# Mutating a minibinder against flagellar FliJ

The target is FliJ, a helical protein of the flagellar export apparatus, here from an unclassified member of the Planctomycetota; the sequence may cover just one domain.

Target sequence: MPPFRFRLATLLRLRELARDERRAELAQAYRAKDLLEEQERAIEQHLASLREAARRACAPGEIDVDRLMEARRFETVLLAQQQDIRQKQQMIDAEVERRRLALVEANREVQVLENLRRRQYERHRAEENRREIKQLDEIAQQRAVGETRP

The site is a long helical surface. Target residues T10 to E25 mix leucines with charged side chains, the middle includes A32, L36 and Q39, and the far end runs through F74 to A53 and E70. The binder has 72 residues and three helices.

Starting binder: VPIEFLTDEQARAIVRRRREEAEANPSPADRLIRDLVANGGKAGDPNFRRVHRQFRRVMRRFFGPDYDDDDD

Predicted starting complex, target first:
Amino acid sequence: MPPFRFRLATLLRLRELARDERRAELAQAYRAKDLLEEQERAIEQHLASLREAARRACAPGEIDVDRLMEARRFETVLLAQQQDIRQKQQMIDAEVERRRLALVEANREVQVLENLRRRQYERHRAEENRREIKQLDEIAQQRAVGETRP
Amino acid sequence: VPIEFLTDEQARAIVRRRREEAEANPSPADRLIRDLVANGGKAGDPNFRRVHRQFRRVMRRFFGPDYDDDDD
């Protein structure tokens, strides 16, 4: 009996490669998400430091109007940057979910073929076992016939 | 050529070609991800670096030229 050969092996390989690509794409999206979070934390720190500096410029004594106005103008720059980062985070979060679902679908497609391969292998093993049993029965019949022949 | 007769190299070539076709018209999200990863975070992002330099200049006006913050 020939050894088991899965006739859809190349299709299974294509689906495995596609799944691996979806996995790499998802990993890249998570990396981008982490990089944006790093930028957001840095902008939050800049805002906190700038606001503390502005508060000190209003401390007892004379208010330094030029420094306070510069801090307020730059706060507007940081707030615009923060809004830009948050918009990008929304876009990246949606793309992470899209890529996650694509990986789930690619995994399912691999699983379908793996299950088919397993069922075909089980059928092949069962057929091999029936063939062996039939061969042993034929040997026993030949021995029985030879013993009773003149 | 039926799929069952492809070599591993031929299968990889098919997958690569399909990926390249999809990348010919990237979505805004794909471009953003690619740009973020290529820049390597805040240190490599030209826009973020520009804003950081401006921040340091402003803070030096409040705390003097000795303001000790990471230049990188």
């Amino acid at each position: 009996m020939p050894p088991f050969r899965f006739r859809l092996a190349t299709l299974l390989r294509l689906r495995e490669l596609a799944r691996d690509e979806r996995r790499a794409e998802l990993a890249q999206a998570y990396r981008a998400k982490d990089l944006l979070e790093e930028q957001e934390r840095a902008i939050e720190q800049h805002l906190a430091s700038l606001r503390e500096a502005a508060r000190r410029a209003c401390a007892p004594g004379e208010i330094d109007v030029d420094r306070l106005m510069e801090a307020r103008r730059f706060e507007t720059v940081l707030l615009a940057q923060q809004q830009d980062i948050r918009q990008k985070q929304q876009m990246i979060d949606a793309e992470v979910e899209r890529r996650r679902l694509a990986l789930v679908e690619a995994n399912r497609e691999v699983q379908v073929l793996e299950n088919l391969r397993r069922r075909q292998y089980e059928r092949h093993r069962a057929e091999e076992n029936r063939r062996e049993i039939k061969q042993l029965d034929e040997i026993a019949q030949q021995r029985a016939v030879g013993e009773t022949r003149p | 050529v039926p799929i069952e007769f492809l070599t591993d190299e031929q299968a990889r070539a098919i997958v690569r070609r399909r990926r390249e076709e999809a990348e010919a018209n990237p979505s805004p999200a794909d471009r953003l991800i690619r740009d973020l990863v290529a820049n390597g975070g805040k240190a490599g992002d030209p826009n973020f670096r520009r804003v950081h330099r401006q921040f340091r200049r402003v803070m030096r006006r409040f705390f003097g030229p000795d303001y000790d913050d990471d230049d990188d």

Every structure and outcome here comes from computation, and none from an assay. Each variant is compared with the parent sequence, the best design up to that point.

## N47E

N47E leaves predicted binding about the same. Asparagine and glutamate both only graze target Q81 from binder helix 3, so the new charge has little to act on.

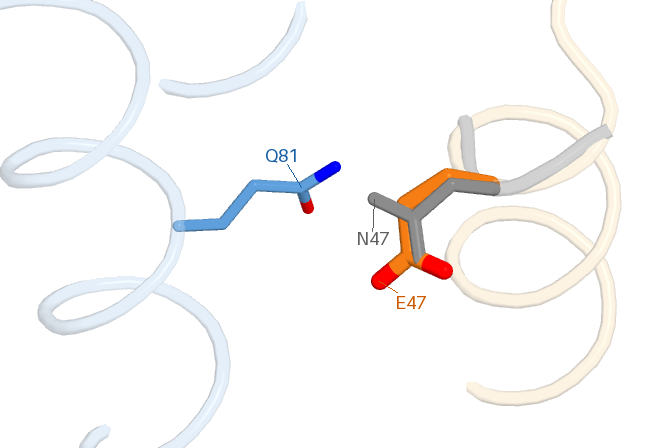
N47E beside target Q81, with the old side chain gray, the new one orange and target residues blue. In every panel, a dashed line is a polar contact in that particular model; the description keeps to bonds found in a majority of the models.

## I33Y, K42N and D45Q

Together, I33Y, K42N and D45Q rank far lower. In the parent, I33 of helix 2 nestles among target Q28, A29, A32, I92 and E95. In the following loop, K42 makes only glancing contact and D45 hydrogen-bonds to target Q39. Tyrosine may be too bulky for the isoleucine's niche, but the variant cannot be placed reliably and no mutation is isolated.

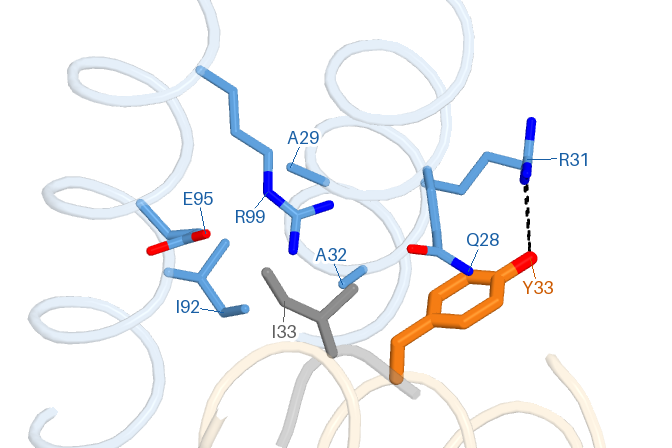
I33Y with target Q28, A29, A32, I92 and E95.

## A22R, V37I and K42P

The combination of A22R, V37I and K42P is predicted to improve binding, and becomes the parent sequence. Binder A22 in helix 1 had no lasting contact, whereas arginine forms salt bridges with target E21 and E25, despite the nearby target R22. I37 adds target Q28 to the valine's contact with R31, and P42 settles against target E38 and Q39, perhaps stiffening its loop. Any of these could contribute.

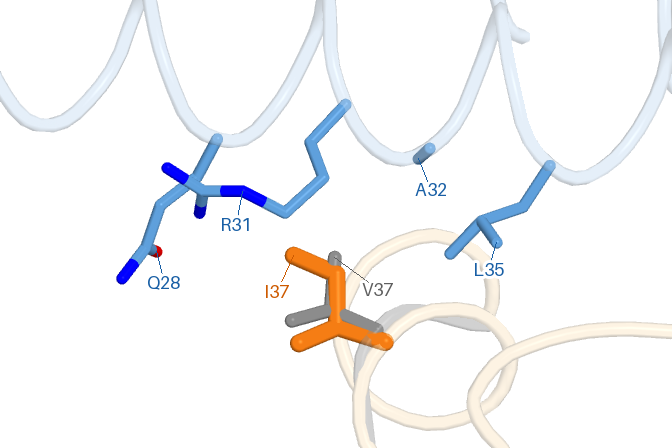
V37I with target Q28, R31, A32 and L35.

## D45V, V51F and V58I

This variant, with D45V, V51F and V58I, ranks lower. V45 still touches target Q39 but cannot keep the hydrogen bond, and binder N47 loses one to target Q81. In helix 3, F51 reaches beyond target Q81 to F74 and V77, while I58 retains target E70 and F74. The added hydrophobic contact may not repay the lost polar ones.

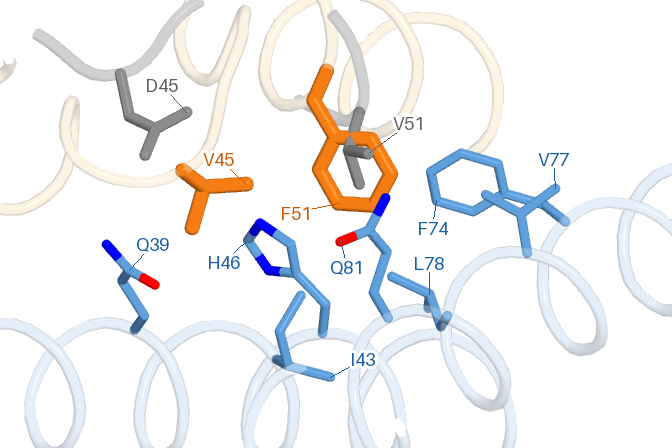
V51F and D45V with target Q39, F74, V77 and Q81.

## I3V, V51I and H52A

I3V, V51I and H52A make no real difference to the ranking. Near the binder's N-terminus, V3 keeps target L11 but lets go of T10. I51 meets target Q81 as valine did, and position 52 only brushes target H46 before and after, so little changes at the interface.

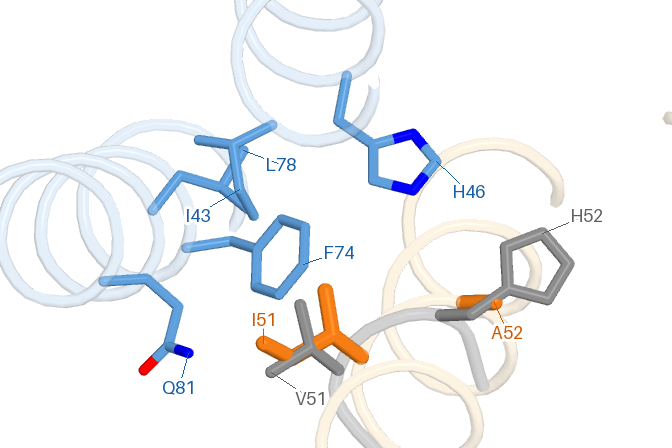
V51I and H52A with target H46, F74 and Q81.

## F63Y

Predicted binding is essentially unchanged by F63Y. The ring, in helix 3, stays against target A53, and tyrosine adds a hydrogen bond to target R56. That bond may gain little over the ones both groups could make with water.

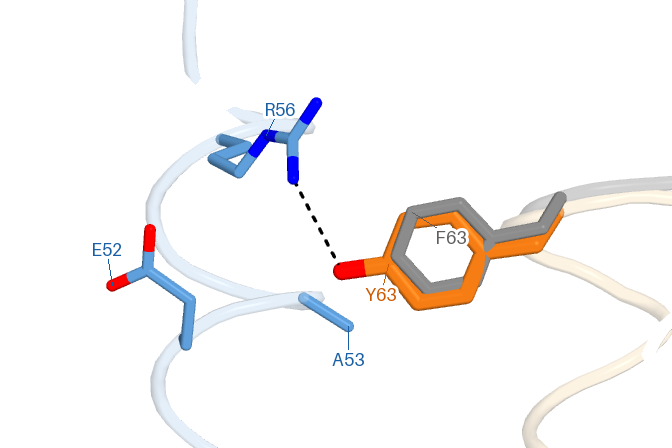
F63Y with target E52, A53 and R56.

## I37V

Reverting with I37V ranks about level with the parent. Valine keeps target R31 and trades Q28 for A32. Either branched side chain seems to serve, suggesting that the earlier gain owed more to A22R, K42P or both. The parent keeps I37.

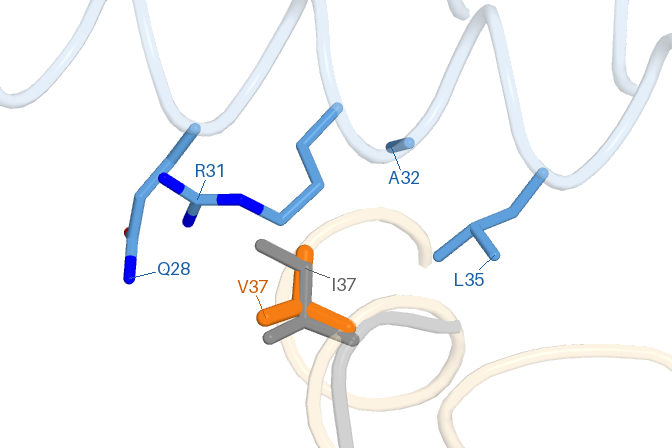
I37V with target Q28, R31, A32 and L35.

## I3V, F55H and D71N

With I3V, F55H and D71N, the ranking holds steady. H55 preserves the phenylalanine's contacts with target H46 and F74 and hydrogen-bonds to S49, so a polar ring appears acceptable on this partly polar patch. V3 is left skimming target T10, and binder position 71, in the tail, has no persistent partner either way.

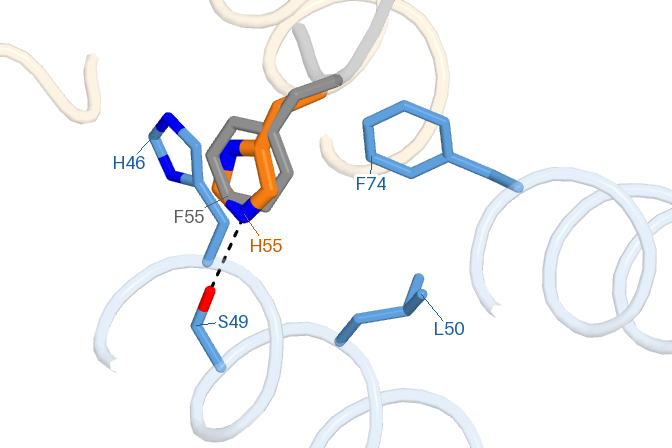
F55H with target H46, S49, L50 and F74.

## E4K, I37V and F62V

E4K, I37V and F62V have no clear effect on predicted binding. Binder position 4 stays peripheral, and V37 again touches target R31 and A32. Shrinking F62 in helix 3 gives up target A53, A54 and A57, while retaining R67 and A71 and adding E70. Binder F63 picks up target A54 and A57, which may compensate.

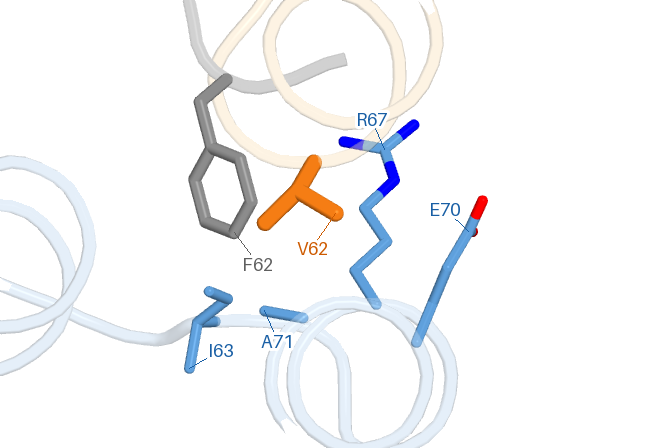
F62V with target I63, R67, E70 and A71, the old binder overlaid on the new pose.

## A11L

A11L ranks higher and is carried into the parent sequence. Alanine in helix 1 reached only target L14; leucine spans target T10, R13 and L14. Binder V15 gains target A18, although binder L6 loses its hold on target T10 and binder L32 leaves target M91. The longer side chain probably fills spare room between the helices, burying more nonpolar surface.

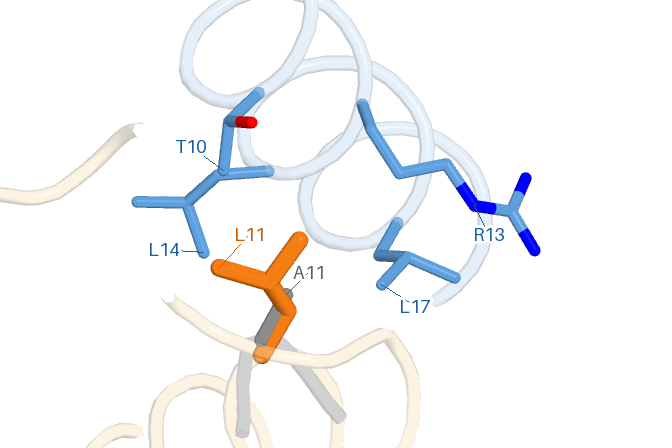
A11L with target T10, R13, L14 and L17.

## R19Y

R19Y is predicted to impair binding. The helix 1 arginine lay along target E21 and formed a salt bridge with it, whereas tyrosine scarcely reaches that residue. Binder V15 also loses target A18 and E21. As a lone mutation, this suggests that the charge pair helps seat the helix.

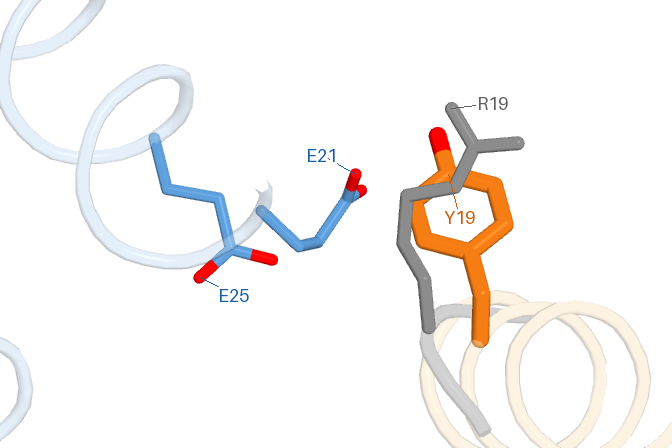
R19Y with target E21 and E25.

## N47E

On the current parent, N47E ranks about the same. Both side chains remain at the fringe of target Q81, consistent with a position that contributes little.

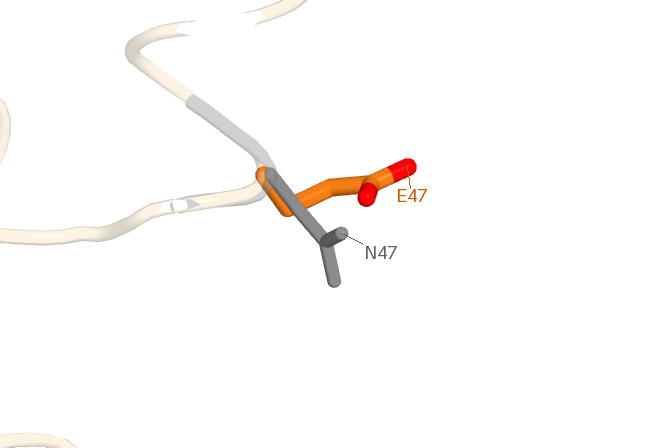
N47E, with no target residue near enough to be drawn.

## I14T, R19N and V51P

A large drop in rank follows I14T, R19N and V51P. Binder T14 loses the isoleucine's contact with target L14, and N19 loses the salt bridge to target E21. P51 still touches target Q81, but proline lacks a backbone NH and may distort helix 3. All are plausible costs, and their shares cannot be separated.

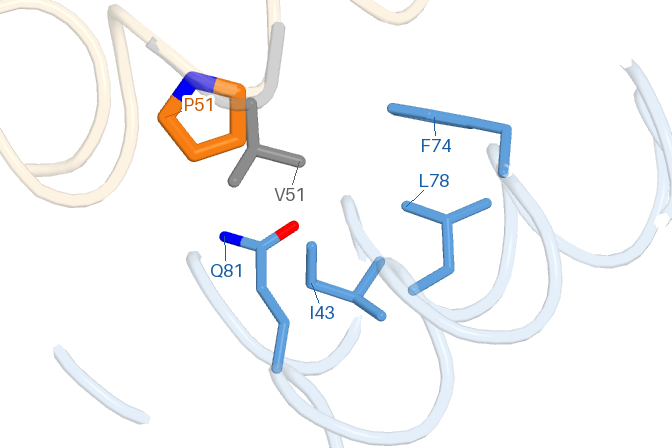
V51P with target I43, F74, L78 and Q81.

## R19Y, Q54Y and V58N

R19Y, Q54Y and V58N are together predicted to impair binding severely. Y19 rests against target E25, without the bridge to E21. In helix 3, Y54 keeps target F74 and adds a hydrogen bond to R73, while N58 keeps F74 but loses E70. The drop exceeds that of R19Y alone, so the helix 3 changes probably add harm, perhaps by putting a polar group where valine suited the target's ring.

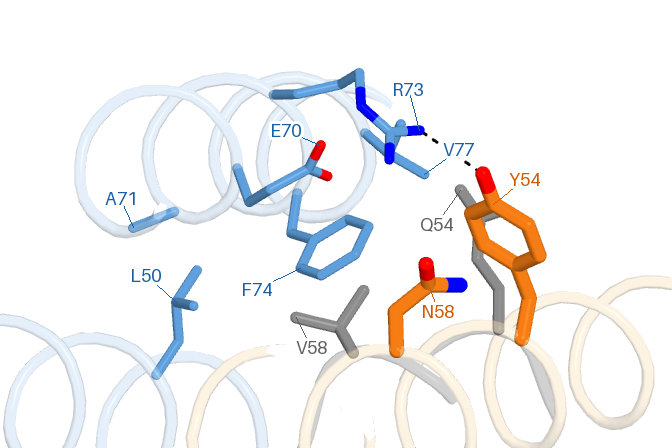
V58N and Q54Y with target E70, R73 and F74.

## D71N

D71N barely moves the ranking. The aspartate had no consistent contact, and asparagine only skims target Q45, so this charge in the binder's tail appears dispensable.

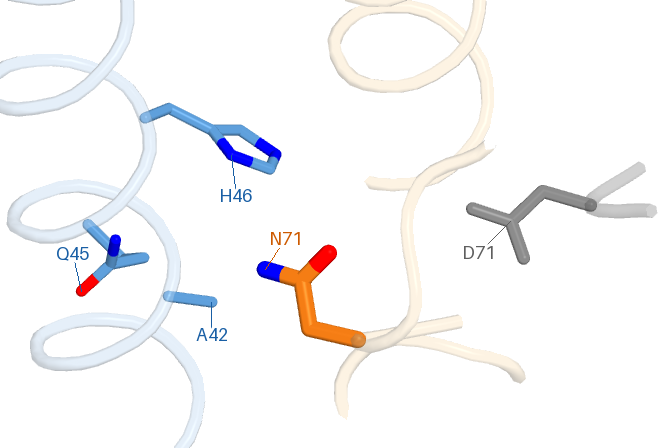
D71N with target A42, Q45 and H46, the old binder overlaid on the new pose.

## R22Y, D30H and F55Y

The variant carrying R22Y, D30H and F55Y ranks far lower, and the binder shifts on the target. The salt bridges from binder R22 to target E25 and from binder D30, in helix 2, to target R99 both disappear. Y22 has no stable partner, H30 lands by target R67, and Y55 leaves target H46, S49 and F74 for A32, L35 and L36. Losing both charge pairs may unsettle the register, though the extra hydroxyl on Y55 could also matter.

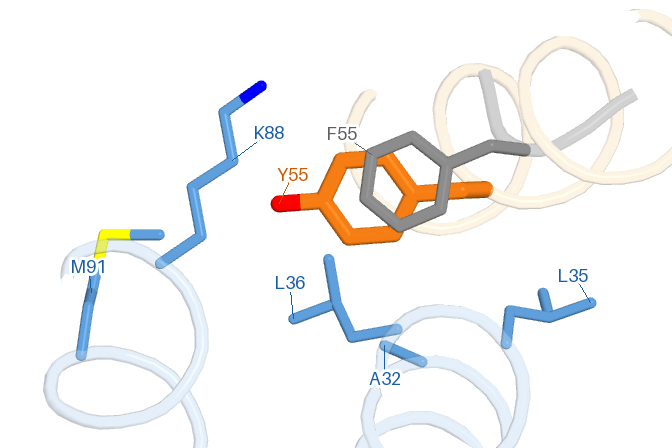
F55Y with target A32, L35 and L36, the old binder overlaid on the new pose.

## E4R, A29W and R61E

E4R, A29W and R61E are predicted to impair binding. Binder R4 keeps a backbone hydrogen bond to target T10 but brings positive charge near target R7. W29 in helix 2 retains target M91 and E95, adding a hydrogen bond to the M91 backbone. E61 in helix 3 keeps its backbone bond to target R67 but loses the salt bridge to E70. Poorer charge matching is a reasonable, though unisolated, explanation.

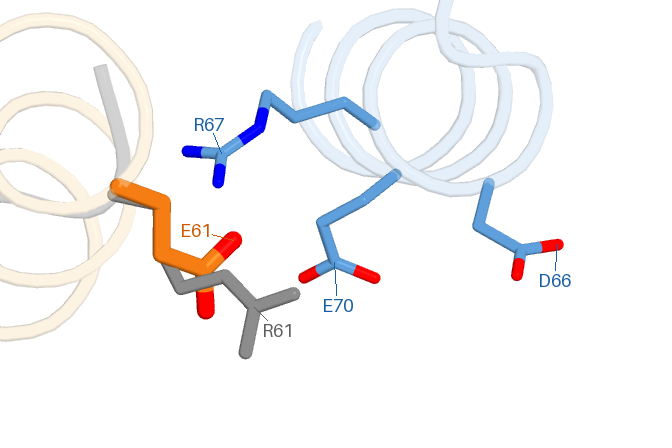
R61E with target D66, R67 and E70.

## R22K

With R22K, predicted binding stays much as it was. Lysine preserves the salt bridge to target E25 and likewise sits near target R22, suggesting that either long, positive side chain will do.

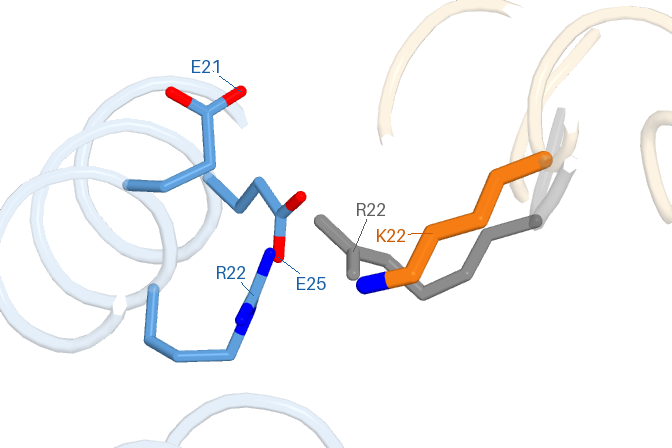
R22K with target E21, R22 and E25.

## What this target wants from a binder

The best design carries A11L, A22R, V37I and K42P. It ranks far higher than the start, and its interface is predicted with confidence.

Final binder: VPIEFLTDEQLRAIVRRRREEREANPSPADRLIRDLIANGGPAGDPNFRRVHRQFRRVMRRFFGPDYDDDDD

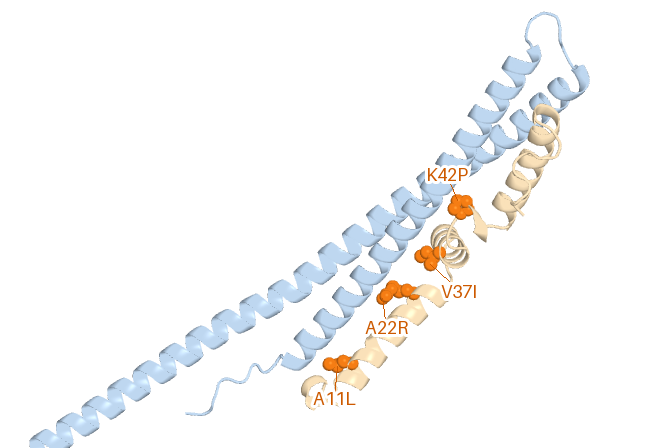
The final complex, with the target pale blue, the binder pale orange and the side chains changed from the start as orange spheres.

In helix 1, the predictions favor leucine at binder position 11 against target T10, R13 and L14, and arginine at 19 facing target E21. These have the clearest support from single mutations. Position 22 takes arginine or lysine opposite target E25.

The remaining preferences rest mainly on modelled contacts and combined mutations. Helix 2 presents aliphatic L32, I33 and L36 around target A32, L36 and I92, with isoleucine or valine at 37 and binder D30 paired with target R99. In the loop, P42 and D45 meet target Q39. Helix 3 lays F48 against target A42 and I43, and a ring at 55 and a small hydrophobe at 58 against target F74, while binder R61 pairs with target E70. Binder positions 3, 47, 52, 62, 63 and 71 tolerate the substitutions tried.

The predictions argue against removing the salt bridges and, less certainly, against a bulky ring at binder position 33, proline within helix 3, or polar replacements at 14 and 58. An extra hydrogen bond does not by itself ensure a higher rank.